# Side-chain replacements in a minibinder for a sigma factor

The target is an RNA polymerase sigma factor from Bacillales.

Target sequence: MQDTIDYEARIKAIYREHYRDVYQYLYYFTGKREHAEDLTQEVFIRVLNALGRYEERSSVKTWILHIAKHVAIDDYRKRRVQTLFGMELLKGLPSLLGRPEAELVSKEEQLEIEQAMQKMKPHQRNVLILRGIKAYSIRETAEILGTSEAKIRVDFHRATKELKKVLHVDWIGGLANEYSK

Starting binder sequence: MSLEEIFQSILKKFNQEDPEDAFLAFLELKKEYRKYSKKGKIDDTFKKAYETARKAFKQADRKSRKQ

Predicted structure:
């Protein structure tokens, strides 16, 4: 049985190293600071309970983010509330889709993106956050989400393709108007 | 450990110790609150004390992050 002091030191190191990544993920997922803080606490309570069974088959980062994903999904199901996307996620989407960082997202684009993301299942939202915003590898994202790399590639492609359609709506309409005249 | 002892331990850690110890102390408090809640032993006094400690932790946590 492991010494209590050794166990506490290990948890402190995990908190020190991974708190911000867990919090940022939950903030992107929930869109609310206090909500993300509460869920982050829940993640670390689960880490306390599960650390003795951690088999080191994945890195600590992917292991704790896997726990964070389950916390987020469990909370989402309990609340039965449409997920609000955080401002940070909306700010990151143009860069993810290949637009310049300086390019502003119009109010109309924000509403269209929000509507498109509301139709996405939590898994697709998670793929966008982890692959697109946090820039984790396909392998890391697959480990965190408990699925295959092939599924991550497909889901990321579909999600970005849908978002690109929304961001190009006015351009396509403008082009169509030009030719019809 | 009694509720008062847990509460004073949390306050002491927020005022005098690093954020890691305060975080762990608050996690311990949260675990105890759940334990009593599952047993149906949460009364209004216990609930009020827990909420007071939770608010104190959030204030101290915000201060430590702004450094």
């Amino acid at each position: 049985m492991q010494d209590t002091i050794d166990y506490e030191a290990r948890i402190k190191a995990i908190y020190r190293e991974h708190y911000r990544d867990v919090y940022q993920y939950l903030y992107y997922f929930t869109g609310k600071r206090e909500h993300a803080e509460d869920l982050t606490q829940e993640v670390f309570i689960r880490v306390l309970n599960a650390l003795g069974r951690y088999e080191e088959r994945s890195s600590v980062k992917t292991w704790i983010l896997h726990i964070a994903k389950h916390v987020a999904i469990d909370d989402y199901r309990k609340r039965r509330v449409q997920t609000l996307f955080g401002m940070e996620l909306l700010k990151g989407l143009p860069s993810l889709l290949g637009r310049p960082e300086a390019e502003l997202v119009s109010k109309e684009e924000q509403l269209e993106i929000e509507q498109a993301m509301q139709k996405m299942k939590p898994h697709q939202r998670n793929v966008l956050i982890l692959r697109g915003i946090k820039a984790y590898s396909i392998r890391e994202t697959a480990e965190i989400l408990g699925t295959s790399e092939a599924k991550i590639r497909v889901d990321f492609h579909r999600a970005t393709k849908e978002l690109k359609k929304v961001l190009h709506v006015d351009w396509i309409g403008g082009l169509a108007n030009e030719y019809s005249k | 450990m009694s509720l008062e002892e847990i509460f004073q331990s949390i306050l002491k850690k927020f005022n005098q110790e690093d954020p890691e110890d305060a975080f762990l102390a608050f996690l311990e408090l949260k675990k105890e609150y759940r334990k009593y809640s599952k047993k149906g032993k949460i009364d209004d006094t216990f609930k009020k004390a827990y909420e007071t400690a939770r608010k104190a932790f959030k204030q101290a946590d915000r201060k430590s992050r702004k450094q």

All structures and binding effects described here are computed predictions, not measurements.

1. What does Leu24Tyr + Asp61Phe + Arg65Leu do to the starting binder? Result: It is predicted to impair binding. Originally, Leu24 in helix 2 rests against target Ile11 and Lys12. In helix 3, Asp61 grazes target Tyr15 and Tyr19, while Arg65 leans on that same Tyr19. The variant has no reliable placement on the target, so its new contacts are unknown and no single replacement can be blamed.

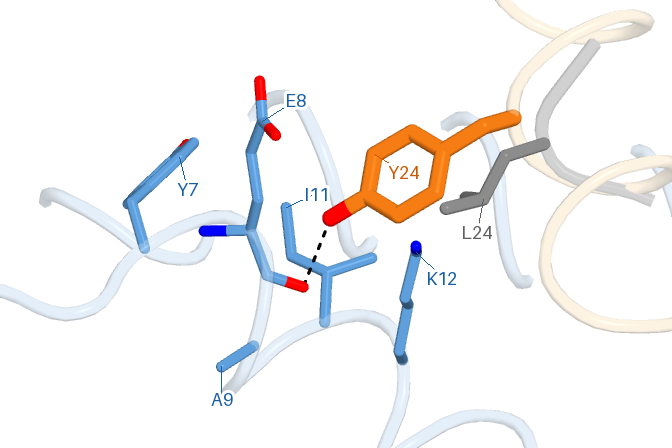
Leu24Tyr near target Ile11 and Lys12, with the old side chain gray, the new one orange and target residues blue. In every panel, a dashed line is a polar contact in that particular model; only those that persist from model to model count as bonds in the text.

2. How does Asp21Arg + Lys31Tyr + Lys58Tyr fare? Result: The combination is predicted to be harmful, and its position on the target is uncertain. Asp21 had formed a salt bridge with target Lys12, so arginine may turn attraction into repulsion. The tyrosines also displace Lys31 from beside target Ile45 and Leu48, and Lys58 from the edge of target Glu34 and Glu37.

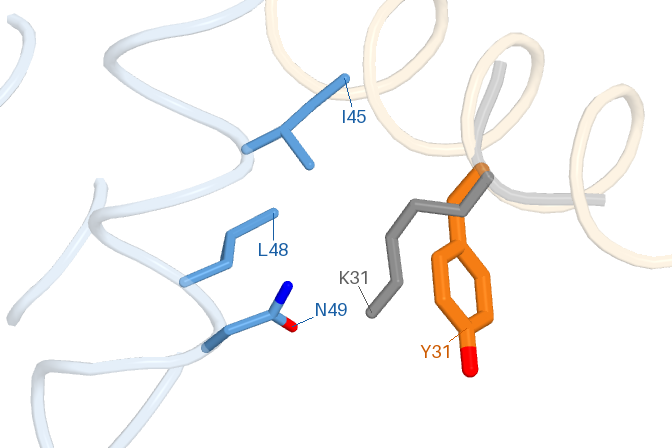
Lys31Tyr overlaid on the earlier design's pose, beside target Ile45, Leu48 and Asn49.

3. What about Arg34Phe + Lys58Leu? Result: Binding is predicted to weaken, with no dependable bound structure. Both replacements remove a positive charge near target acids: Arg34 had paired with target Glu42, and Lys58 lay by target Glu34 and Glu37. Hydrophobic side chains are probably poor partners for these carboxylates.

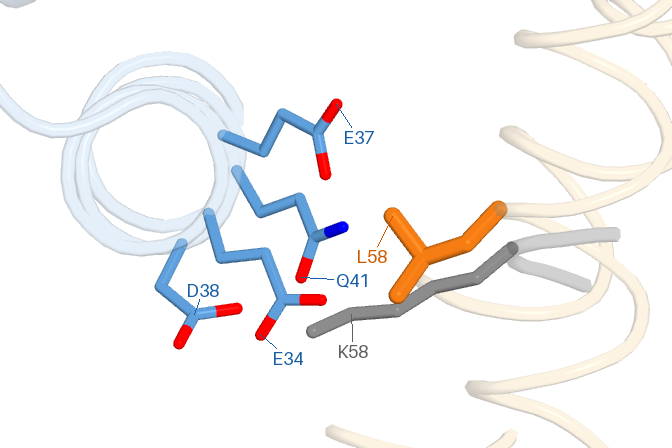
Lys58Leu overlaid on the earlier design's pose, near target Glu34, Glu37 and Asp38.

4. What follows from Leu24Trp + Arg34Asn + Arg62Lys? Result: This variant is predicted to impair binding and cannot be placed reliably. Tryptophan may be too bulky for the spot by target Ile11 and Lys12, and neutral asparagine cannot keep the salt bridge to target Glu42. Arg62 had no consistent contact to lose. The starting binder remains the best design so far.

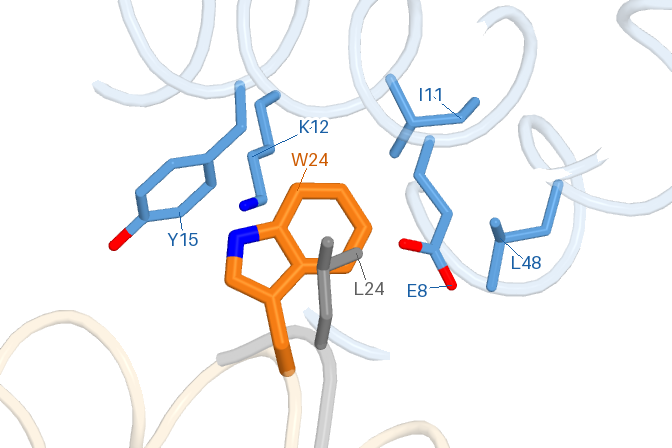
Leu24Trp overlaid on the earlier design's pose, near target Ile11 and Lys12.

5. What does Lys58Arg do alone? Result: It is predicted to improve binding and is carried forward. Where lysine only brushed target Glu34 and Glu37, arginine lies against both and forms a salt bridge with Glu34. Its longer reach and broad guanidinium group probably suit this acidic patch. Nearby, binder Arg54 now pairs with target Asp38, and binder Arg62 pairs with target Glu37 while touching target Arg33.

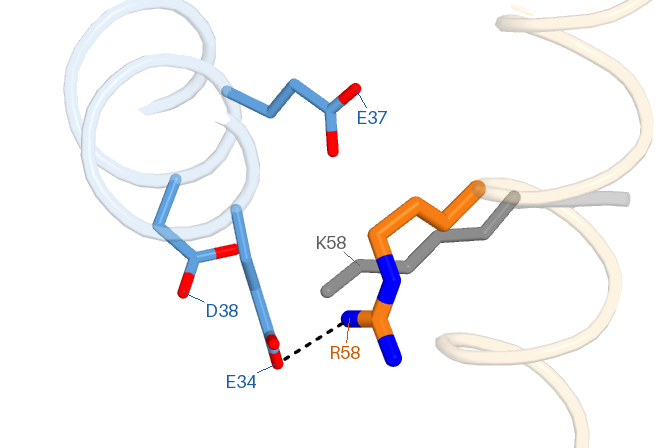
Lys58Arg with target Glu34, Glu37 and Asp38.

6. How does the binder respond to Glu28Leu + Asp61Phe + Arg65Leu? Result: The set is predicted to be harmful relative to the best design so far. It swaps charged residues for hydrophobic ones, at Glu28, which had no regular partner, and at the helix 3 positions facing target Tyr15 and Tyr19. No trustworthy complex emerges, and the old contacts do not explain why.

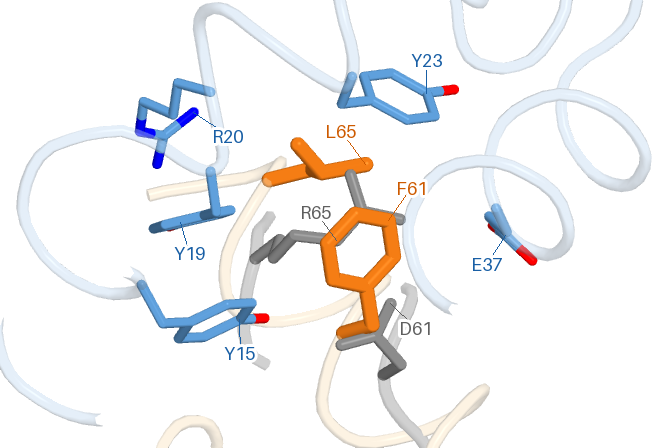
Asp61Phe and Arg65Leu near target Tyr15, Tyr19 and Tyr23.

7. What happens with Arg58Pro + Arg65Tyr? Result: The pair is predicted to impair binding severely, leaving the binder without a clear placement. Proline gives up the salt bridge to target Glu34 and, lacking a backbone NH, may disrupt helix 3. That could hide any effect of tyrosine at position 65, beside target Tyr19.

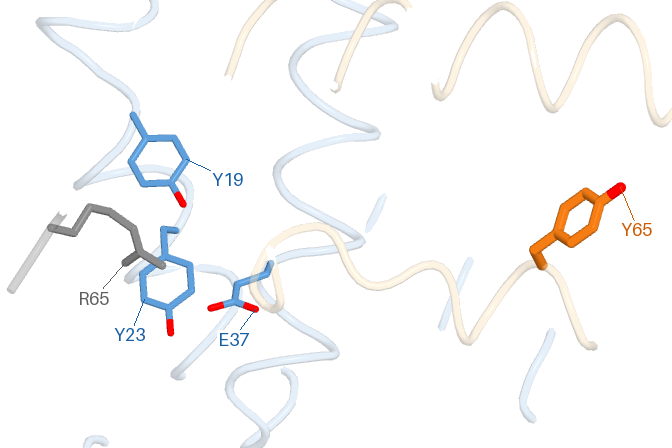
Arg65Tyr overlaid on the earlier design's pose, with target Tyr19, Tyr23 and Glu37.

8. What is the effect of Ala22Gly + Phe57Tyr? Result: It is predicted to be helpful, and both replacements join the best design so far. Position 22 has no lasting contact with the target before or after, and Tyr57 only skims target Gln41, as phenylalanine did. These contacts do not account for the gain.

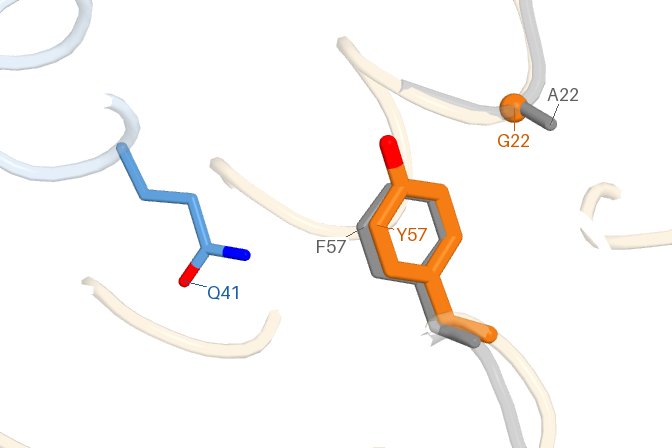
Phe57Tyr and Ala22Gly, with target Gln41.

9. How about Asp21Tyr + Arg65Asp? Result: A large loss of binding is predicted, with no credible docked structure. Tyrosine cannot keep Asp21's salt bridge to target Lys12. Aspartate is much shorter than Arg65, which by now hydrogen-bonds to target Tyr15 as well as lying against target Tyr19. Either loss could matter.

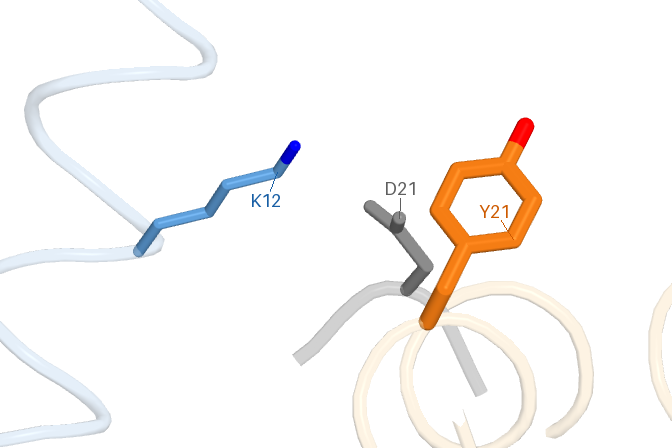
Asp21Tyr overlaid on the earlier design's pose, beside target Lys12.

10. What comes of Glu20Asp + Phe23Tyr + Arg65Leu? Result: The variant is predicted to be very harmful. Glu20 had lain along target Lys12, Tyr15 and Arg16, pairing with the arginine, and Phe23 had nestled among target Tyr15, Tyr19 and Phe44. Those replacements are chemically modest, while leucine cannot make Arg65's hydrogen bond to target Tyr15. With the new arrangement uncertain, the cause stays open.

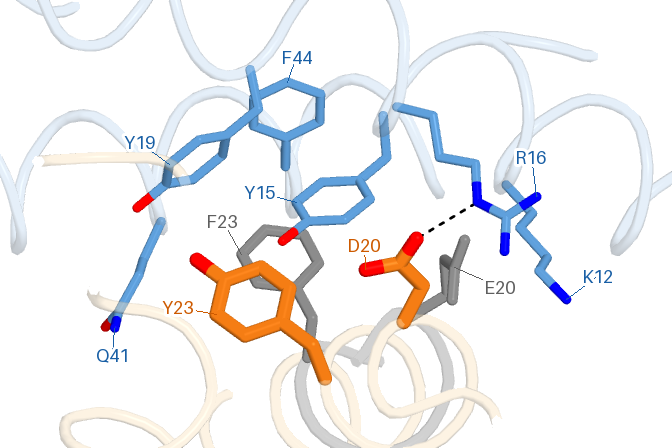
Phe23Tyr and Glu20Asp near target Lys12, Tyr15, Arg16, Tyr19 and Phe44.

11. What does Pro19Val + Phe23Leu + Arg58Lys do? Result: It is predicted to impair binding greatly, and no reliable complex forms. Pro19 had only grazed target Tyr15, but leucine removes Phe23's ring from a cluster of target aromatics. Lysine at 58 also undoes the helpful replacement facing target Glu34 and Glu37, which probably contributes.

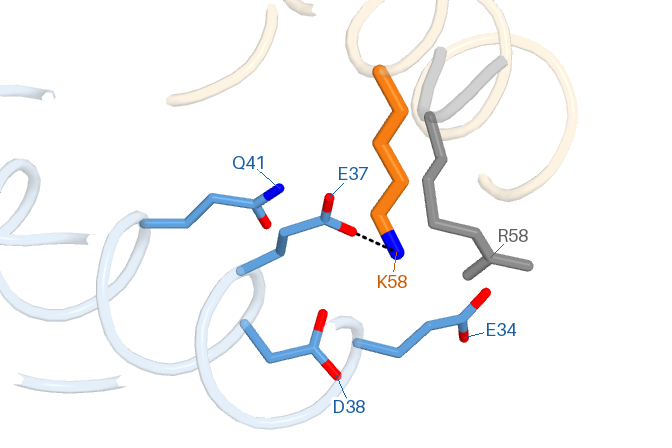
Arg58Lys beside target Glu34, Glu37 and Asp38.

12. How does Phe26Tyr + Tyr57Asn + Ser64Glu compare? Result: It is predicted to improve binding and becomes the best design so far. Position 26 still rests on target Gln41, and the smaller Asn57 still just reaches it. Glu64 gains a backbone hydrogen bond with target Arg20, where serine had no regular contact. Elsewhere, binder Lys30 pairs with target Glu42, Phe23 meets target Gln41 and Arg62 settles against target Glu37, though Arg65 loses its hydrogen bond to target Tyr15. The credit cannot be divided among the replacements.

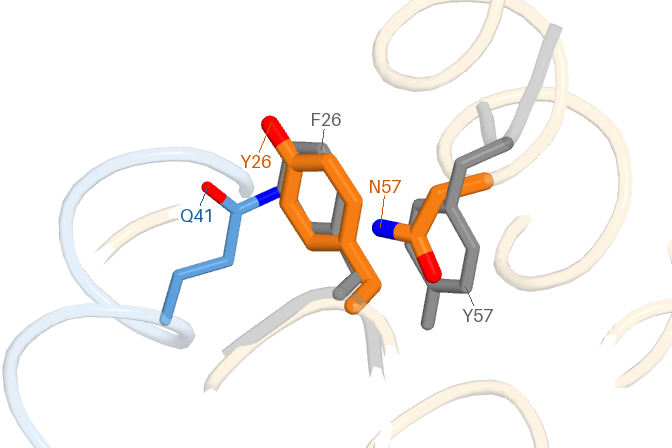
Phe26Tyr and Tyr57Asn around target Gln41.

13. What about Leu24Trp + Lys31Arg + Gln67Arg? Result: These are predicted to be strongly harmful, and the binding geometry is unresolved. Lys31 had rested on target Ile45, and the terminal Gln67 had brushed target Arg20, which could repel a new arginine. Every variant with a large ring at position 24 has fared worse, suggesting limited room by target Ile11 and Lys12, though none isolates that change.

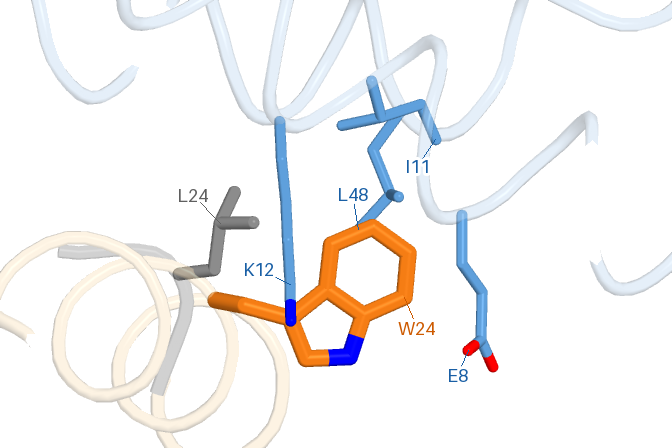
Leu24Trp with target Glu8, Ile11, Lys12 and Leu48.

14. What happens with Pro19Trp + Arg58Asn + Arg65Ile? Result: Predicted binding falls sharply, with no convincing placement. Arg58 had been forming salt bridges with target Glu34, Glu37 and Asp38, which asparagine cannot replace. Isoleucine gives up Arg65's salt bridge to target Glu37 and hydrogen bond to target Tyr19, and tryptophan adds bulk near target Tyr15. Losing charge opposite the acidic patch is a plausible cause.

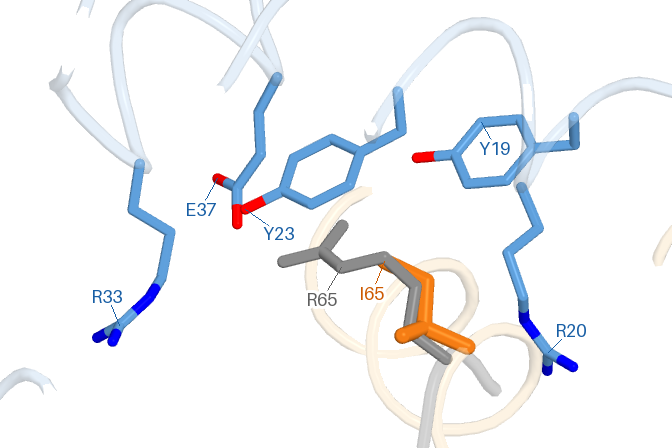
Arg65Ile among target Tyr19, Tyr23, Arg33 and Glu37.

15. What is the effect of Tyr26Phe + Asp61Phe + Arg65Leu? Result: It is predicted to be helpful, and all three are kept. Phe26 stays against target Gln41. Where Asp61 made only glancing contacts, Phe61 fits against target Tyr15, Tyr19, Tyr23, Glu37 and Thr40. Leu65 gives up arginine's salt bridge to target Glu37 and hydrogen bond to target Tyr19, but also its close approach to the like-charged target Arg33. It keeps contact with target Tyr19 and Tyr23 and adds a backbone hydrogen bond to target Arg20. Binder Glu64 gains contact with target Tyr19 as binder Phe23 loses it.

Covering the target's tyrosines with hydrophobic side chains may explain the gain. The same helix 3 pair appeared in the poorer variants 1 and 6, so its value seems to depend on the surrounding sequence.

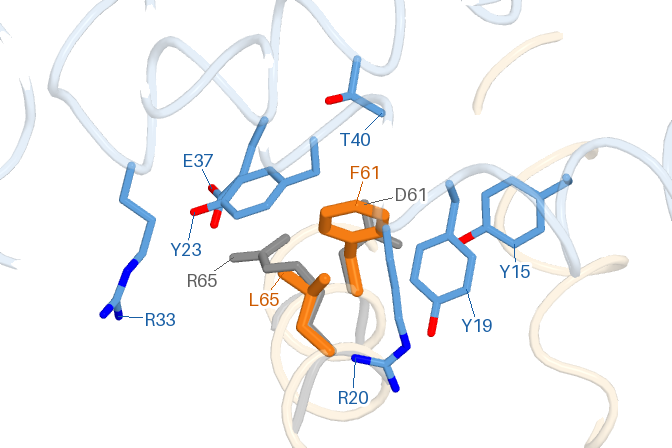
Arg65Leu and Asp61Phe with target Tyr15, Tyr19, Tyr23, Glu37 and Thr40.

16. How does Glu20Asp + Phe23Tyr + Glu28Leu fare? Result: It is predicted to improve binding and is carried forward. The shorter Asp20 keeps the salt bridge to target Arg16, with less side-chain packing there. Tyr23 still meets target Tyr15 and Gln41 but no longer Phe44. Leu28 just reaches target Leu48, and binder Lys13 gains a salt bridge with target Glu8, either of which may help. All three replacements appeared earlier in poorer variants, again pointing to context.

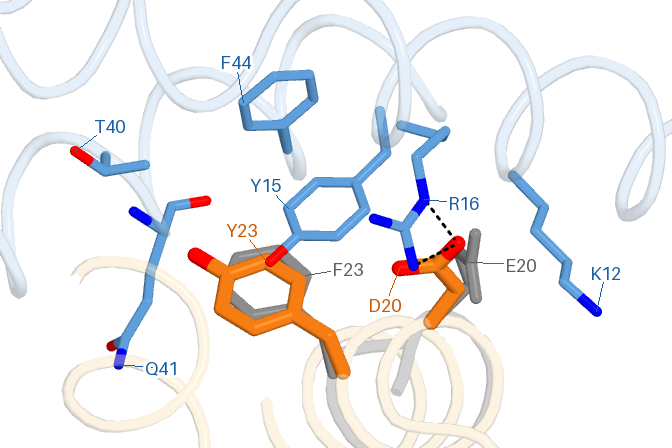
Glu20Asp and Phe23Tyr with target Lys12, Tyr15, Arg16, Gln41 and Phe44.

17. What follows from Arg34Gln + Asn57Tyr? Result: The pair is predicted to impair binding substantially. Gln34 trades the salt bridge to target Glu42 for a hydrogen bond, while Tyr57 presses on target Gln41 and hydrogen-bonds to target Tyr15. Other contacts appear, including binder Arg54 with target Asp38. However, binder Lys13 loses target Glu8, and binder Asp18 and Asp20 lose target Lys12, suggesting that the binder shifts.

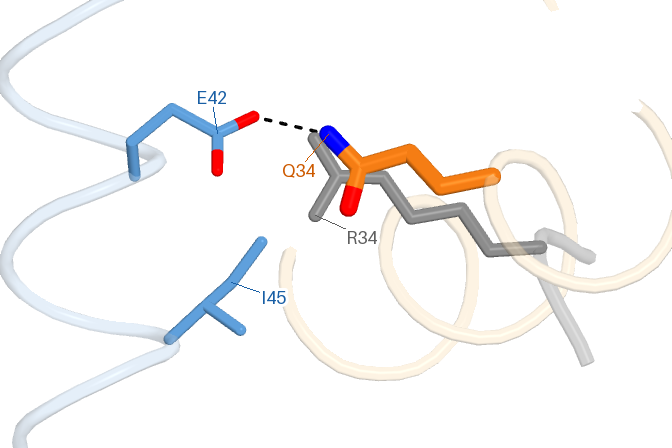
Arg34Gln beside target Glu42 and Ile45.

18. What does Asn57Tyr do alone? Result: It is predicted to be very harmful. Tyrosine makes fuller contact with target Gln41, but binder Leu27 loses target Leu48 and binder Lys30 loses its salt bridge to target Glu42. This replacement could therefore account for the preceding drop without Arg34Gln. Tyr57 was acceptable in variant 8, so perhaps it now crowds a region that also holds binder Phe61 and Tyr23.

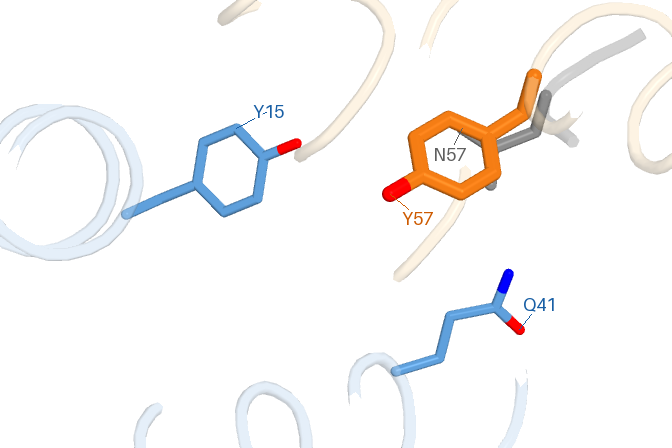
Asn57Tyr with target Tyr15 and Gln41.

The best design overall is variant 16, with a confidently modelled interface and much better predicted binding than the start. It carries Glu20Asp + Ala22Gly + Phe23Tyr + Glu28Leu + Phe57Asn + Lys58Arg + Asp61Phe + Ser64Glu + Arg65Leu.

Final binder sequence: MSLEEIFQSILKKFNQEDPDDGYLAFLLLKKEYRKYSKKGKIDDTFKKAYETARKANRQAFRKELKQ

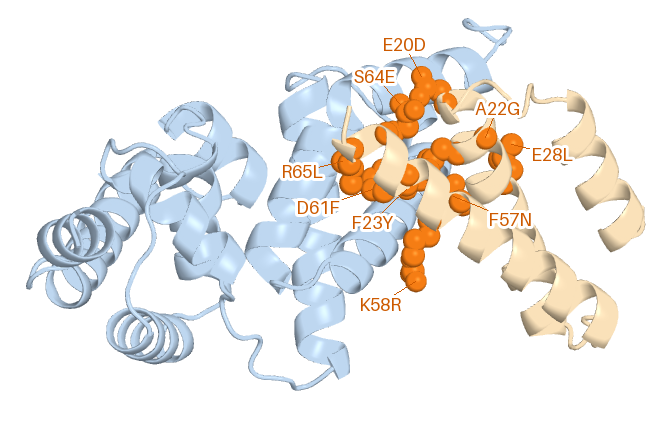
The final complex, with the target pale blue, the binder pale orange and side chains that differ from the start as orange spheres.

For this target, the predictions favor a hydrophobic core bordered by matched charges. In binder helix 2, Tyr23 and Phe26 meet target Gln41, with Tyr23 also against target Tyr15. Leu24 covers target Ile11, and Leu27 covers target Phe44, Ile45 and Leu48. In helix 3, Phe61 and Leu65 cover target Tyr19 and Tyr23, an arrangement favored only in the later designs that carry Asn57 and Glu64.

Around this core, the predictions favor acids at binder positions 18, 20, 21 and 64, facing target Lys12 and Arg16. Positive side chains suit the target's acids: Lys13 for target Glu8, Lys30 and Arg34 for target Glu42, and Arg58 and Arg62 for the patch around target Glu34 and Glu37. Arginine over lysine at 58 is the one gain shown in isolation.

The clearest thing to avoid is tyrosine in place of the small, polar Asn57 in the final design. Large rings at 24, loss of the acid at 21 and loss of arginine at 34 or 58 are also disfavored, though that evidence comes from combined replacements.